# Single edits to a minibinder against a Corynebacterium DUF5318 protein

The target was a DUF5318 domain-containing protein from Corynebacterium.

Target sequence: MFAYRYEISHEWARRQTLRDFHAGRLLLSDVCDADFLLRTASEFHGSPAERPCPICGGEMRDVKWVYGDALGRRANTARSEDEIDRLVAEVGPITVHFVEVCPECKWNYLCKAFTACPVG

Starting binder sequence: GKRIRLIFYYYATKGPSKGKLKNIIFDVDLDKVTEEDLYKMLKKIFKTLREDMEPSSDNYIDAIYEASQAVKRIDDYIKSQ

The predicted pose of the binder on its target:
Amino acid sequence: MFAYRYEISHEWARRQTLRDFHAGRLLLSDVCDADFLLRTASEFHGSPAERPCPICGGEMRDVKWVYGDALGRRANTARSEDEIDRLVAEVGPITVHFVEVCPECKWNYLCKAFTACPVG
Amino acid sequence: GKRIRLIFYYYATKGPSKGKLKNIIFDVDLDKVTEEDLYKMLKKIFKTLREDMEPSSDNYIDAIYEASQAVKRIDDYIKSQ
């Protein structure tokens, strides 16, 4: 059992990025630049996102990337909630990045970060 | 044009092939392959590995990493042309 704590939200920066794109200060290639590894990870290791792609309106995926010195080679991998639960039980607190990805148009954004902490 | 053969070896950790060495083979025409082709290729690799391997295992993570790096090297090559 774990809980997400110490949220860092990037939602304000996301809105600014979209304003810059719609104003023509950013090109499509500047915002729709998810590489095929991120796109593939989002489809196989991610989950359905609640909101549509802000660029193309398509279906997005949410990916949870994990980091932490105690993870070794398991760091910088996409994980499910069940896998994060097991990792936290094994190694203690880890950092989790919530990234949204549109596999169709390649929009991607780091929306928020947490520390996943053991509970109890 | 230039053709290469990619062969990805892995050990199955579940299903009827458990414990057996298996492979996934792609023939790639470097003059014609696109980023979308590489994306579809990587998706097929991930699907195959998830069918034959436990996704939380270190062996699965290693196989995913090696395949991702090999496909990324092709993408880097295409973009450098």

All structures and changes in binding were predicted by computation, and none was measured in the laboratory.

## The binder's loop and first helix

The first edit was P to K at position 55, where the binder's loop proline only grazed target E83. With this edit, the binder was predicted to bind about equally well, and the starting design was retained. The lysine could not be placed reliably, but the result suggested that this marginal contact mattered little.

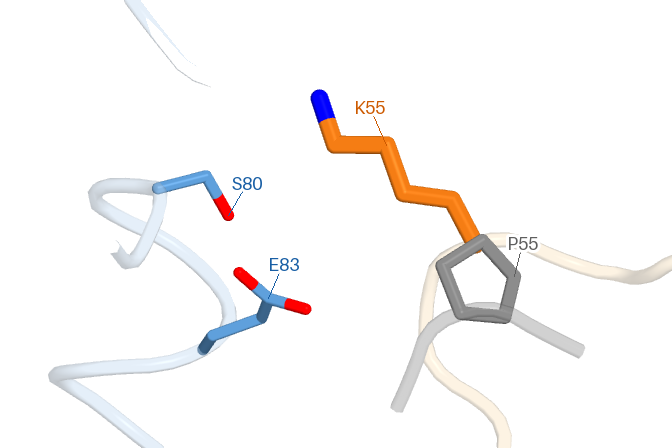
P to K at position 55, with the old side chain in gray, the new one in orange, and target S80 and E83 in blue. Dashes in these pictures mark polar contacts in a single prediction; the description keeps to bonds found in a majority of the models.

F to Y at position 46 changed a first-helix residue that lay against target T40, F44 and H45. Owing to this edit, the modelled complex strengthened greatly, and the tyrosine was carried forward. Y46 kept the same partners, while binder Y39 gained packing against target E43. The hydroxyl may have suited the partly polar surroundings while the ring preserved the packing.

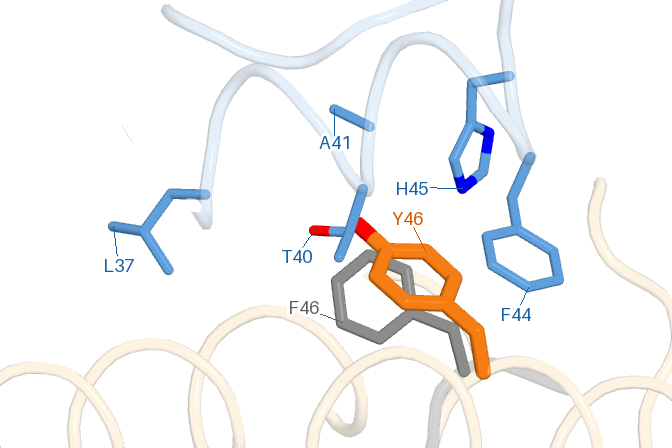
F to Y at position 46, with target L37, T40, A41, F44 and H45.

E to I at position 35 replaced a first-helix glutamate that rested on target F36. When this edit was modelled, the complex was strongly destabilized. No dependable pose emerged, so it was unclear why a hydrophobic residue fared badly beside an aromatic ring.

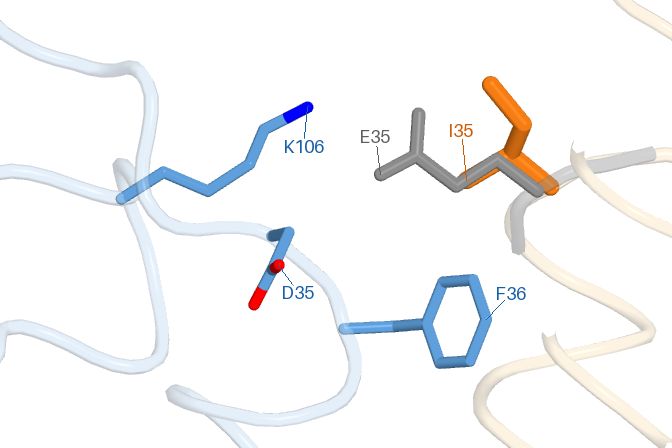
E to I at position 35, with target D35, F36 and K106.

Y to R at position 39 replaced a first-helix ring that contacted target F36, R39, T40 and E43 and hydrogen-bonded to E43. Of this variant and the best design so far, the latter was by far the better predicted binder. The arginine's placement was uncertain, but its positive charge may have been repelled by target R39.

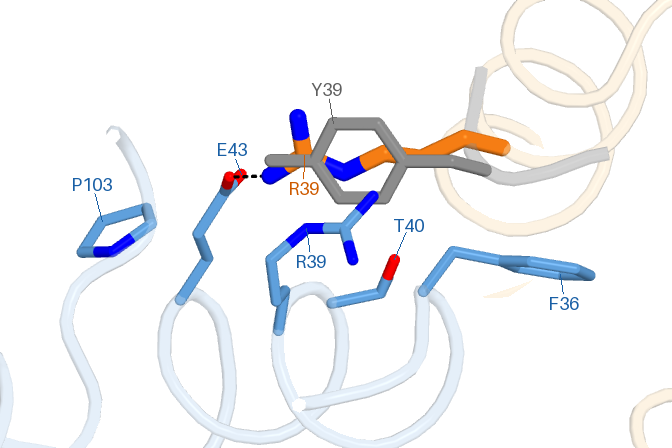
Y to R at position 39, with target F36, R39, T40 and E43.

## Around target H45 and E83

Y to S at position 60 changed a second-helix tyrosine that leaned on target H45 and hydrogen-bonded to it. In the prediction, the variant seemed to bind far less strongly than the best design so far. Its pose was unresolved. Serine also has a hydroxyl, but it was probably too short to reach the histidine.

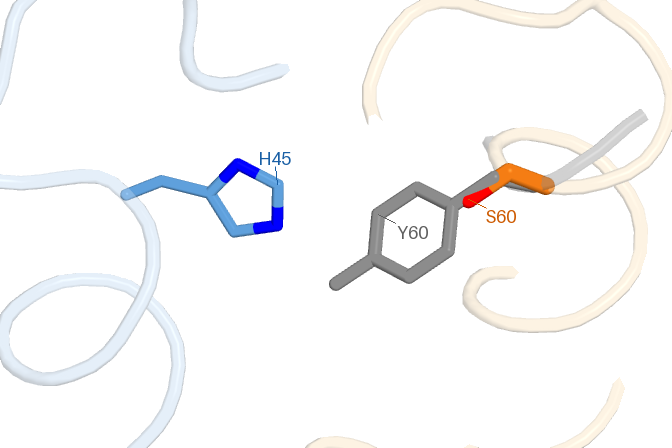
Y to S at position 60, with the variant laid onto the earlier design's pose beside target H45.

S to E at position 56 altered a loop serine that touched target E83. Predicted binding held steady, and the edit was not kept. E56 formed a salt bridge with target R86 but lay against the like-charged E83, and binder R50 lost its hydrogen bond to the backbone of target F44. These effects may have cancelled.

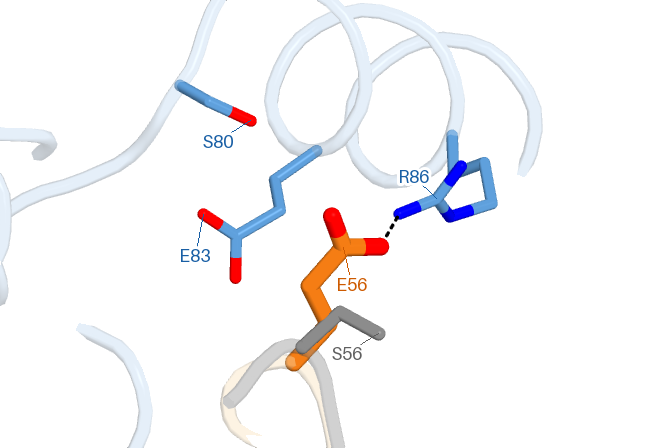
S to E at position 56, with target S80, E83 and R86.

## Around target F36, L37 and R39

D to E at position 75 lengthened a second-helix side chain that contacted target F36. With this edit, the binder was expected to bind far worse. E75 still reached F36, but binder E35 no longer did, so the longer side chain may have disturbed the fit around that ring.

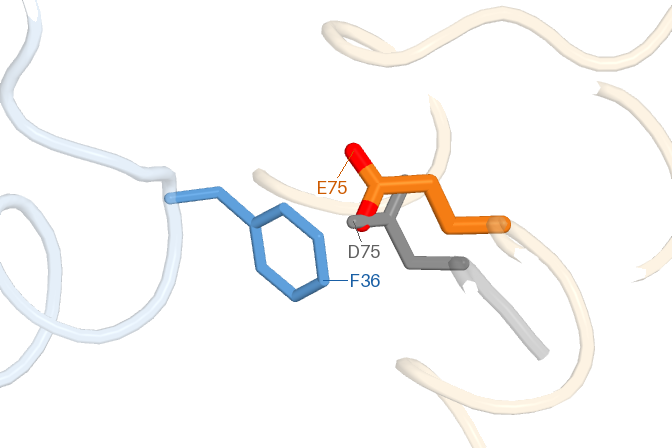
D to E at position 75, with target F36.

L to E at position 42 replaced a first-helix leucine nestled against target F36, L37 and T40. The edit greatly weakened the computed complex. No reliable arrangement was found, plausibly because burying a charge in this largely hydrophobic patch was costly.

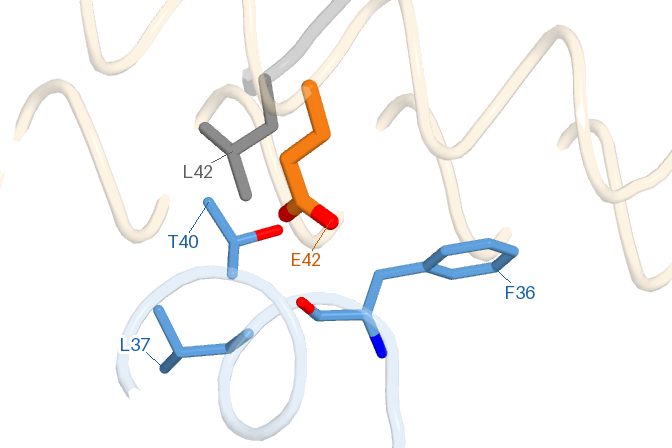
L to E at position 42, with target F36, L37 and T40.

S to V at position 68 changed a second-helix serine that just brushed target L37. When the valine was modelled, the complex was markedly destabilized. V68 did pack against L37, so the contacts did not explain the loss. Valine branches close to the backbone, which may have suited this helical site poorly.

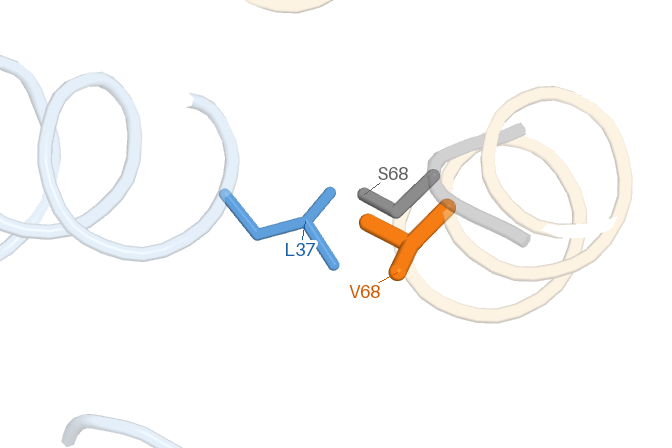
S to V at position 68, with target L37.

E to K at position 36 reversed the charge of a first-helix residue that formed a salt bridge with target R39. Of the two designs, the best design so far was the better predicted binder. K36 made no lasting target contact, and binder Y39 lost its packing against target E43. A positive charge near R39 was probably unfavorable.

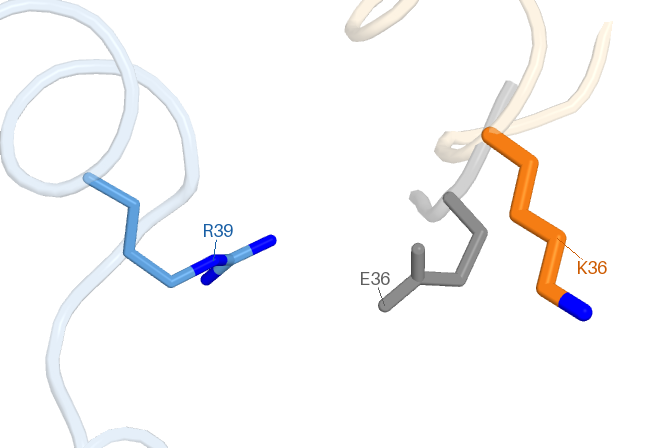
E to K at position 36, with target R39.

E to W at position 35 put a large aromatic in place of the glutamate lying on target F36. The modelled variant appeared to bind much less strongly than the best design so far. Like isoleucine, tryptophan gave no trustworthy pose, suggesting that this site preferred a polar or acidic residue to hydrophobic bulk.

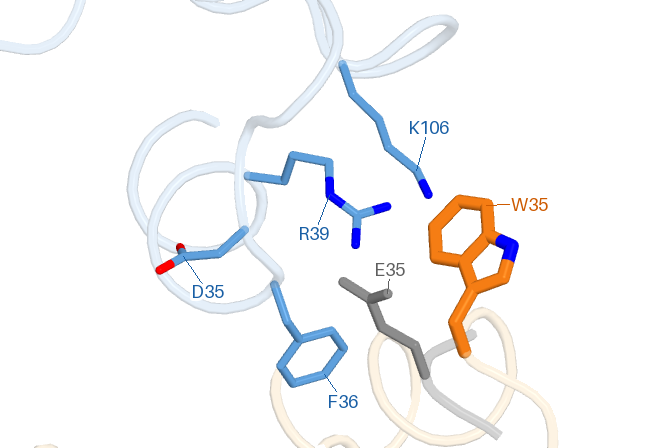
E to W at position 35, with target D35, F36, R39 and K106.

## Around target H45 and R79

Y to I at position 46 replaced the binder ring that sat against target T40, F44 and H45. Predicted binding deteriorated relative to the best design so far. I46 contacted T40 and F44 but not H45. Binder Y39 also lost its packing against target E43, and binder R50 its hydrogen bond to the F44 backbone. Spanning this patch apparently took the reach of an aromatic ring.

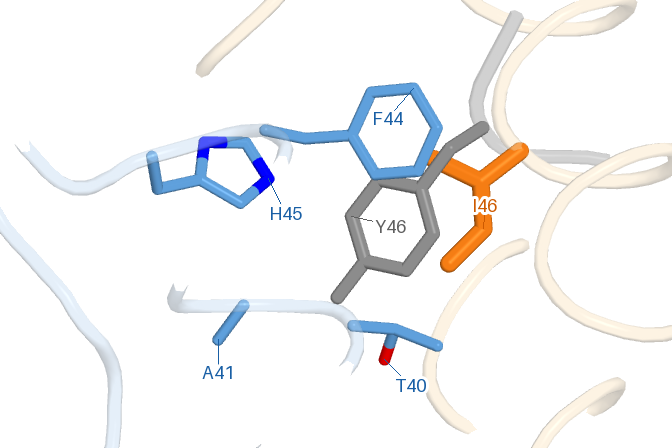
Y to I at position 46, with target T40, A41, F44 and H45.

I to H at position 61 changed a second-helix residue that rested on R79, in a strand of the target. With histidine, the binder was predicted to bind far better, and the edit was carried forward. H61 kept the R79 contact and added a hydrogen bond to target E83, while binder D58 gained packing against target R74. A ring able both to pack and to hydrogen-bond probably suited this charged surface better than an aliphatic group.

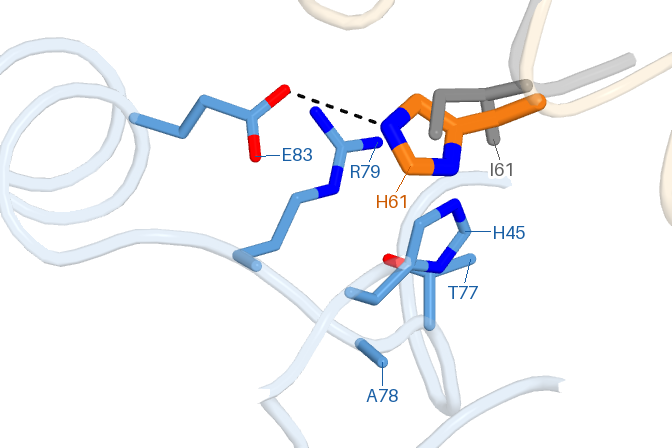
I to H at position 61, with target H45, T77, A78, R79 and E83.

## Along the target helix from F36 to H45

V to Y at position 71 enlarged a second-helix residue in contact with target F36. After this edit, the modelled complex stayed about as stable as before, and valine was retained. Y71 also lay on F36 and found no other partner, so the extra bulk apparently added little.

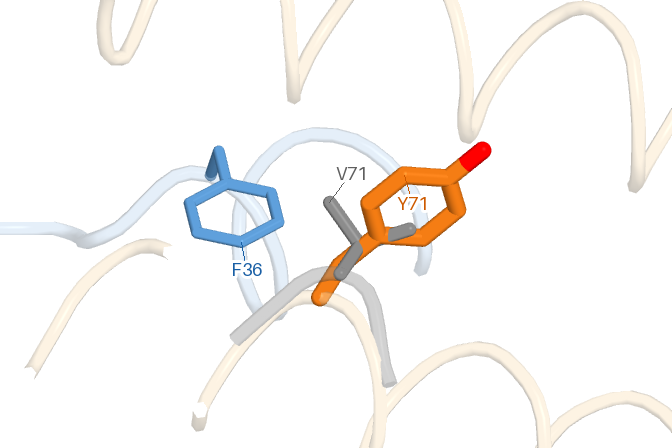
V to Y at position 71, with target F36.

Y to G at position 60 removed the side chain that packed against and hydrogen-bonded to target H45. When this edit was modelled, the complex was severely destabilized. As with serine, the pose was uncertain. Loss of the H45 interaction was the likely shared cause, and glycine may also have loosened the helix.

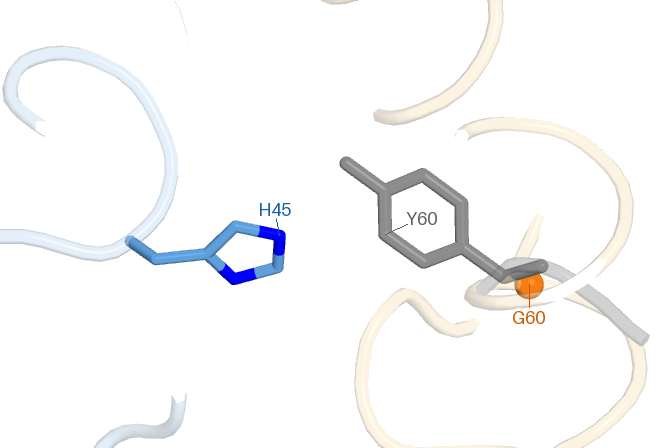
Y to G at position 60, with target H45.

E to T at position 36 replaced a glutamate that by then only skimmed target R39. Neither the variant nor the best design so far was clearly the better predicted binder, and the edit was not kept. T36 had no persistent target contact. Set beside the lysine result, this suggested that losing the acid mattered less than adding a positive charge, although the two edits were made in different backgrounds.

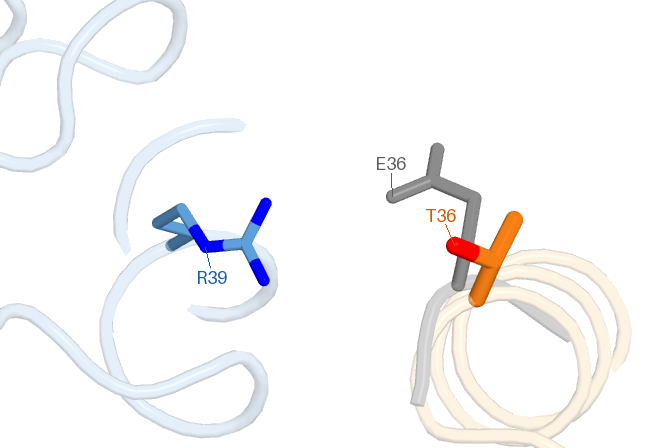
E to T at position 36, with target R39.

S to N at position 68 replaced the serine that lightly touched target L37. In the prediction, this variant seemed to bind more strongly, and it became the best design so far. N68 packed against L37 and binder Y46 gained contact with target A41, although binder R50 lost its hydrogen bond to the backbone of target F44. Because valine had also reached L37, asparagine's shape or polarity probably made the difference.

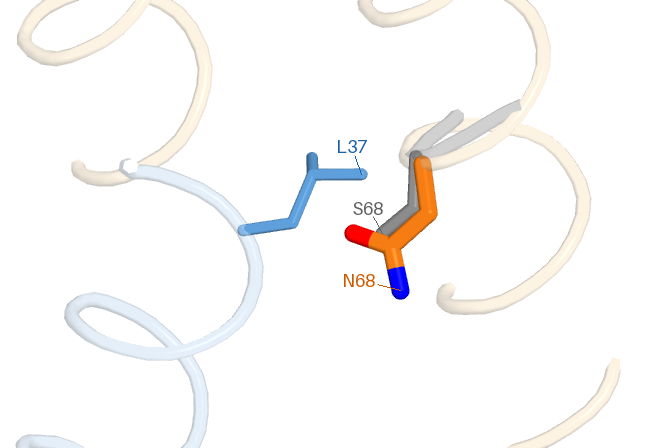
S to N at position 68, with target L37.

Y to N at position 39 replaced the ring that spanned target F36, R39, T40 and E43 and hydrogen-bonded to E43. Computed binding was essentially unchanged, and tyrosine was retained. N39 still touched F36 and hydrogen-bonded to T40. Binder K43 gained a salt bridge with target E43, and binder R50 regained its bond to the backbone of target F44. Together these may have offset the loss of the ring.

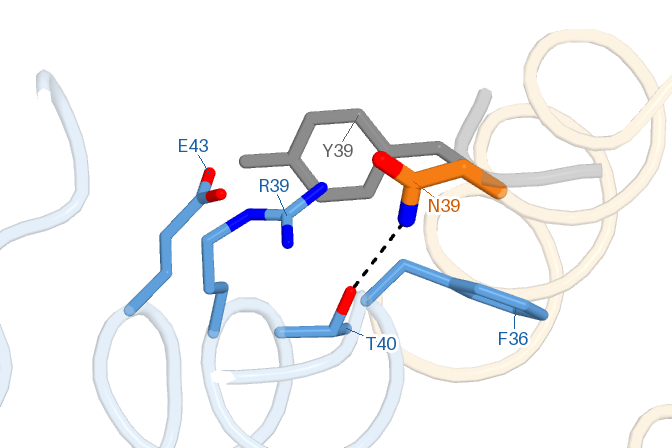
Y to N at position 39, with target F36, R39, T40 and E43.

## The whole interface

The best design overall carried F to Y at position 46, I to H at position 61 and S to N at position 68. It was predicted to bind far better than the starting design, with a confidently modelled interface.

Final binder sequence: GKRIRLIFYYYATKGPSKGKLKNIIFDVDLDKVTEEDLYKMLKKIYKTLREDMEPSSDNYHDAIYEANQAVKRIDDYIKSQ

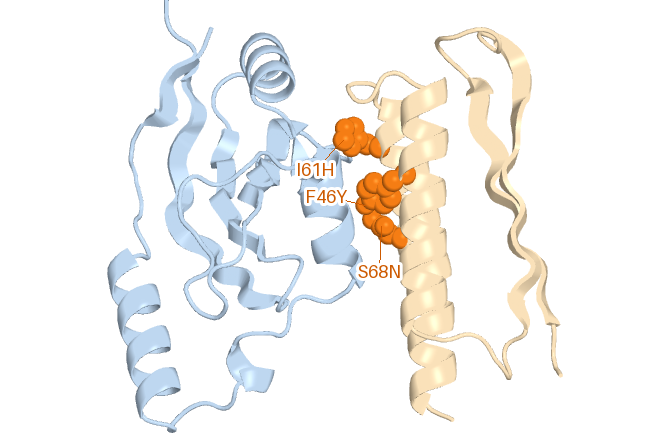
The final complex, with the target in pale blue, the binder in pale orange, and side chains that differ from the start as orange spheres.

The predictions favored a binder that covered target F36, L37 and T40 with a hydrophobic L42 and engaged target H45 with tyrosines at positions 46 and 60. They also favored polar residues able to pack: histidine at position 61, against target R79 and E83, and asparagine at position 68, against target L37. Around target F36, binder E35 and D75 were preferred to every replacement tried. Binder D58 and D62 formed salt bridges with target R73 but were not varied.

Positions 55, 56 and 71 tolerated the edits made there, and positions 36 and 39 accepted small, neutral polar residues. The predictions disfavored positive charge at positions 36 and 39, near target R39, and an acid at position 42. They also weighed against hydrophobic bulk at position 35, valine at position 68, a longer acid at position 75, and removal of the ring at position 46 or 60.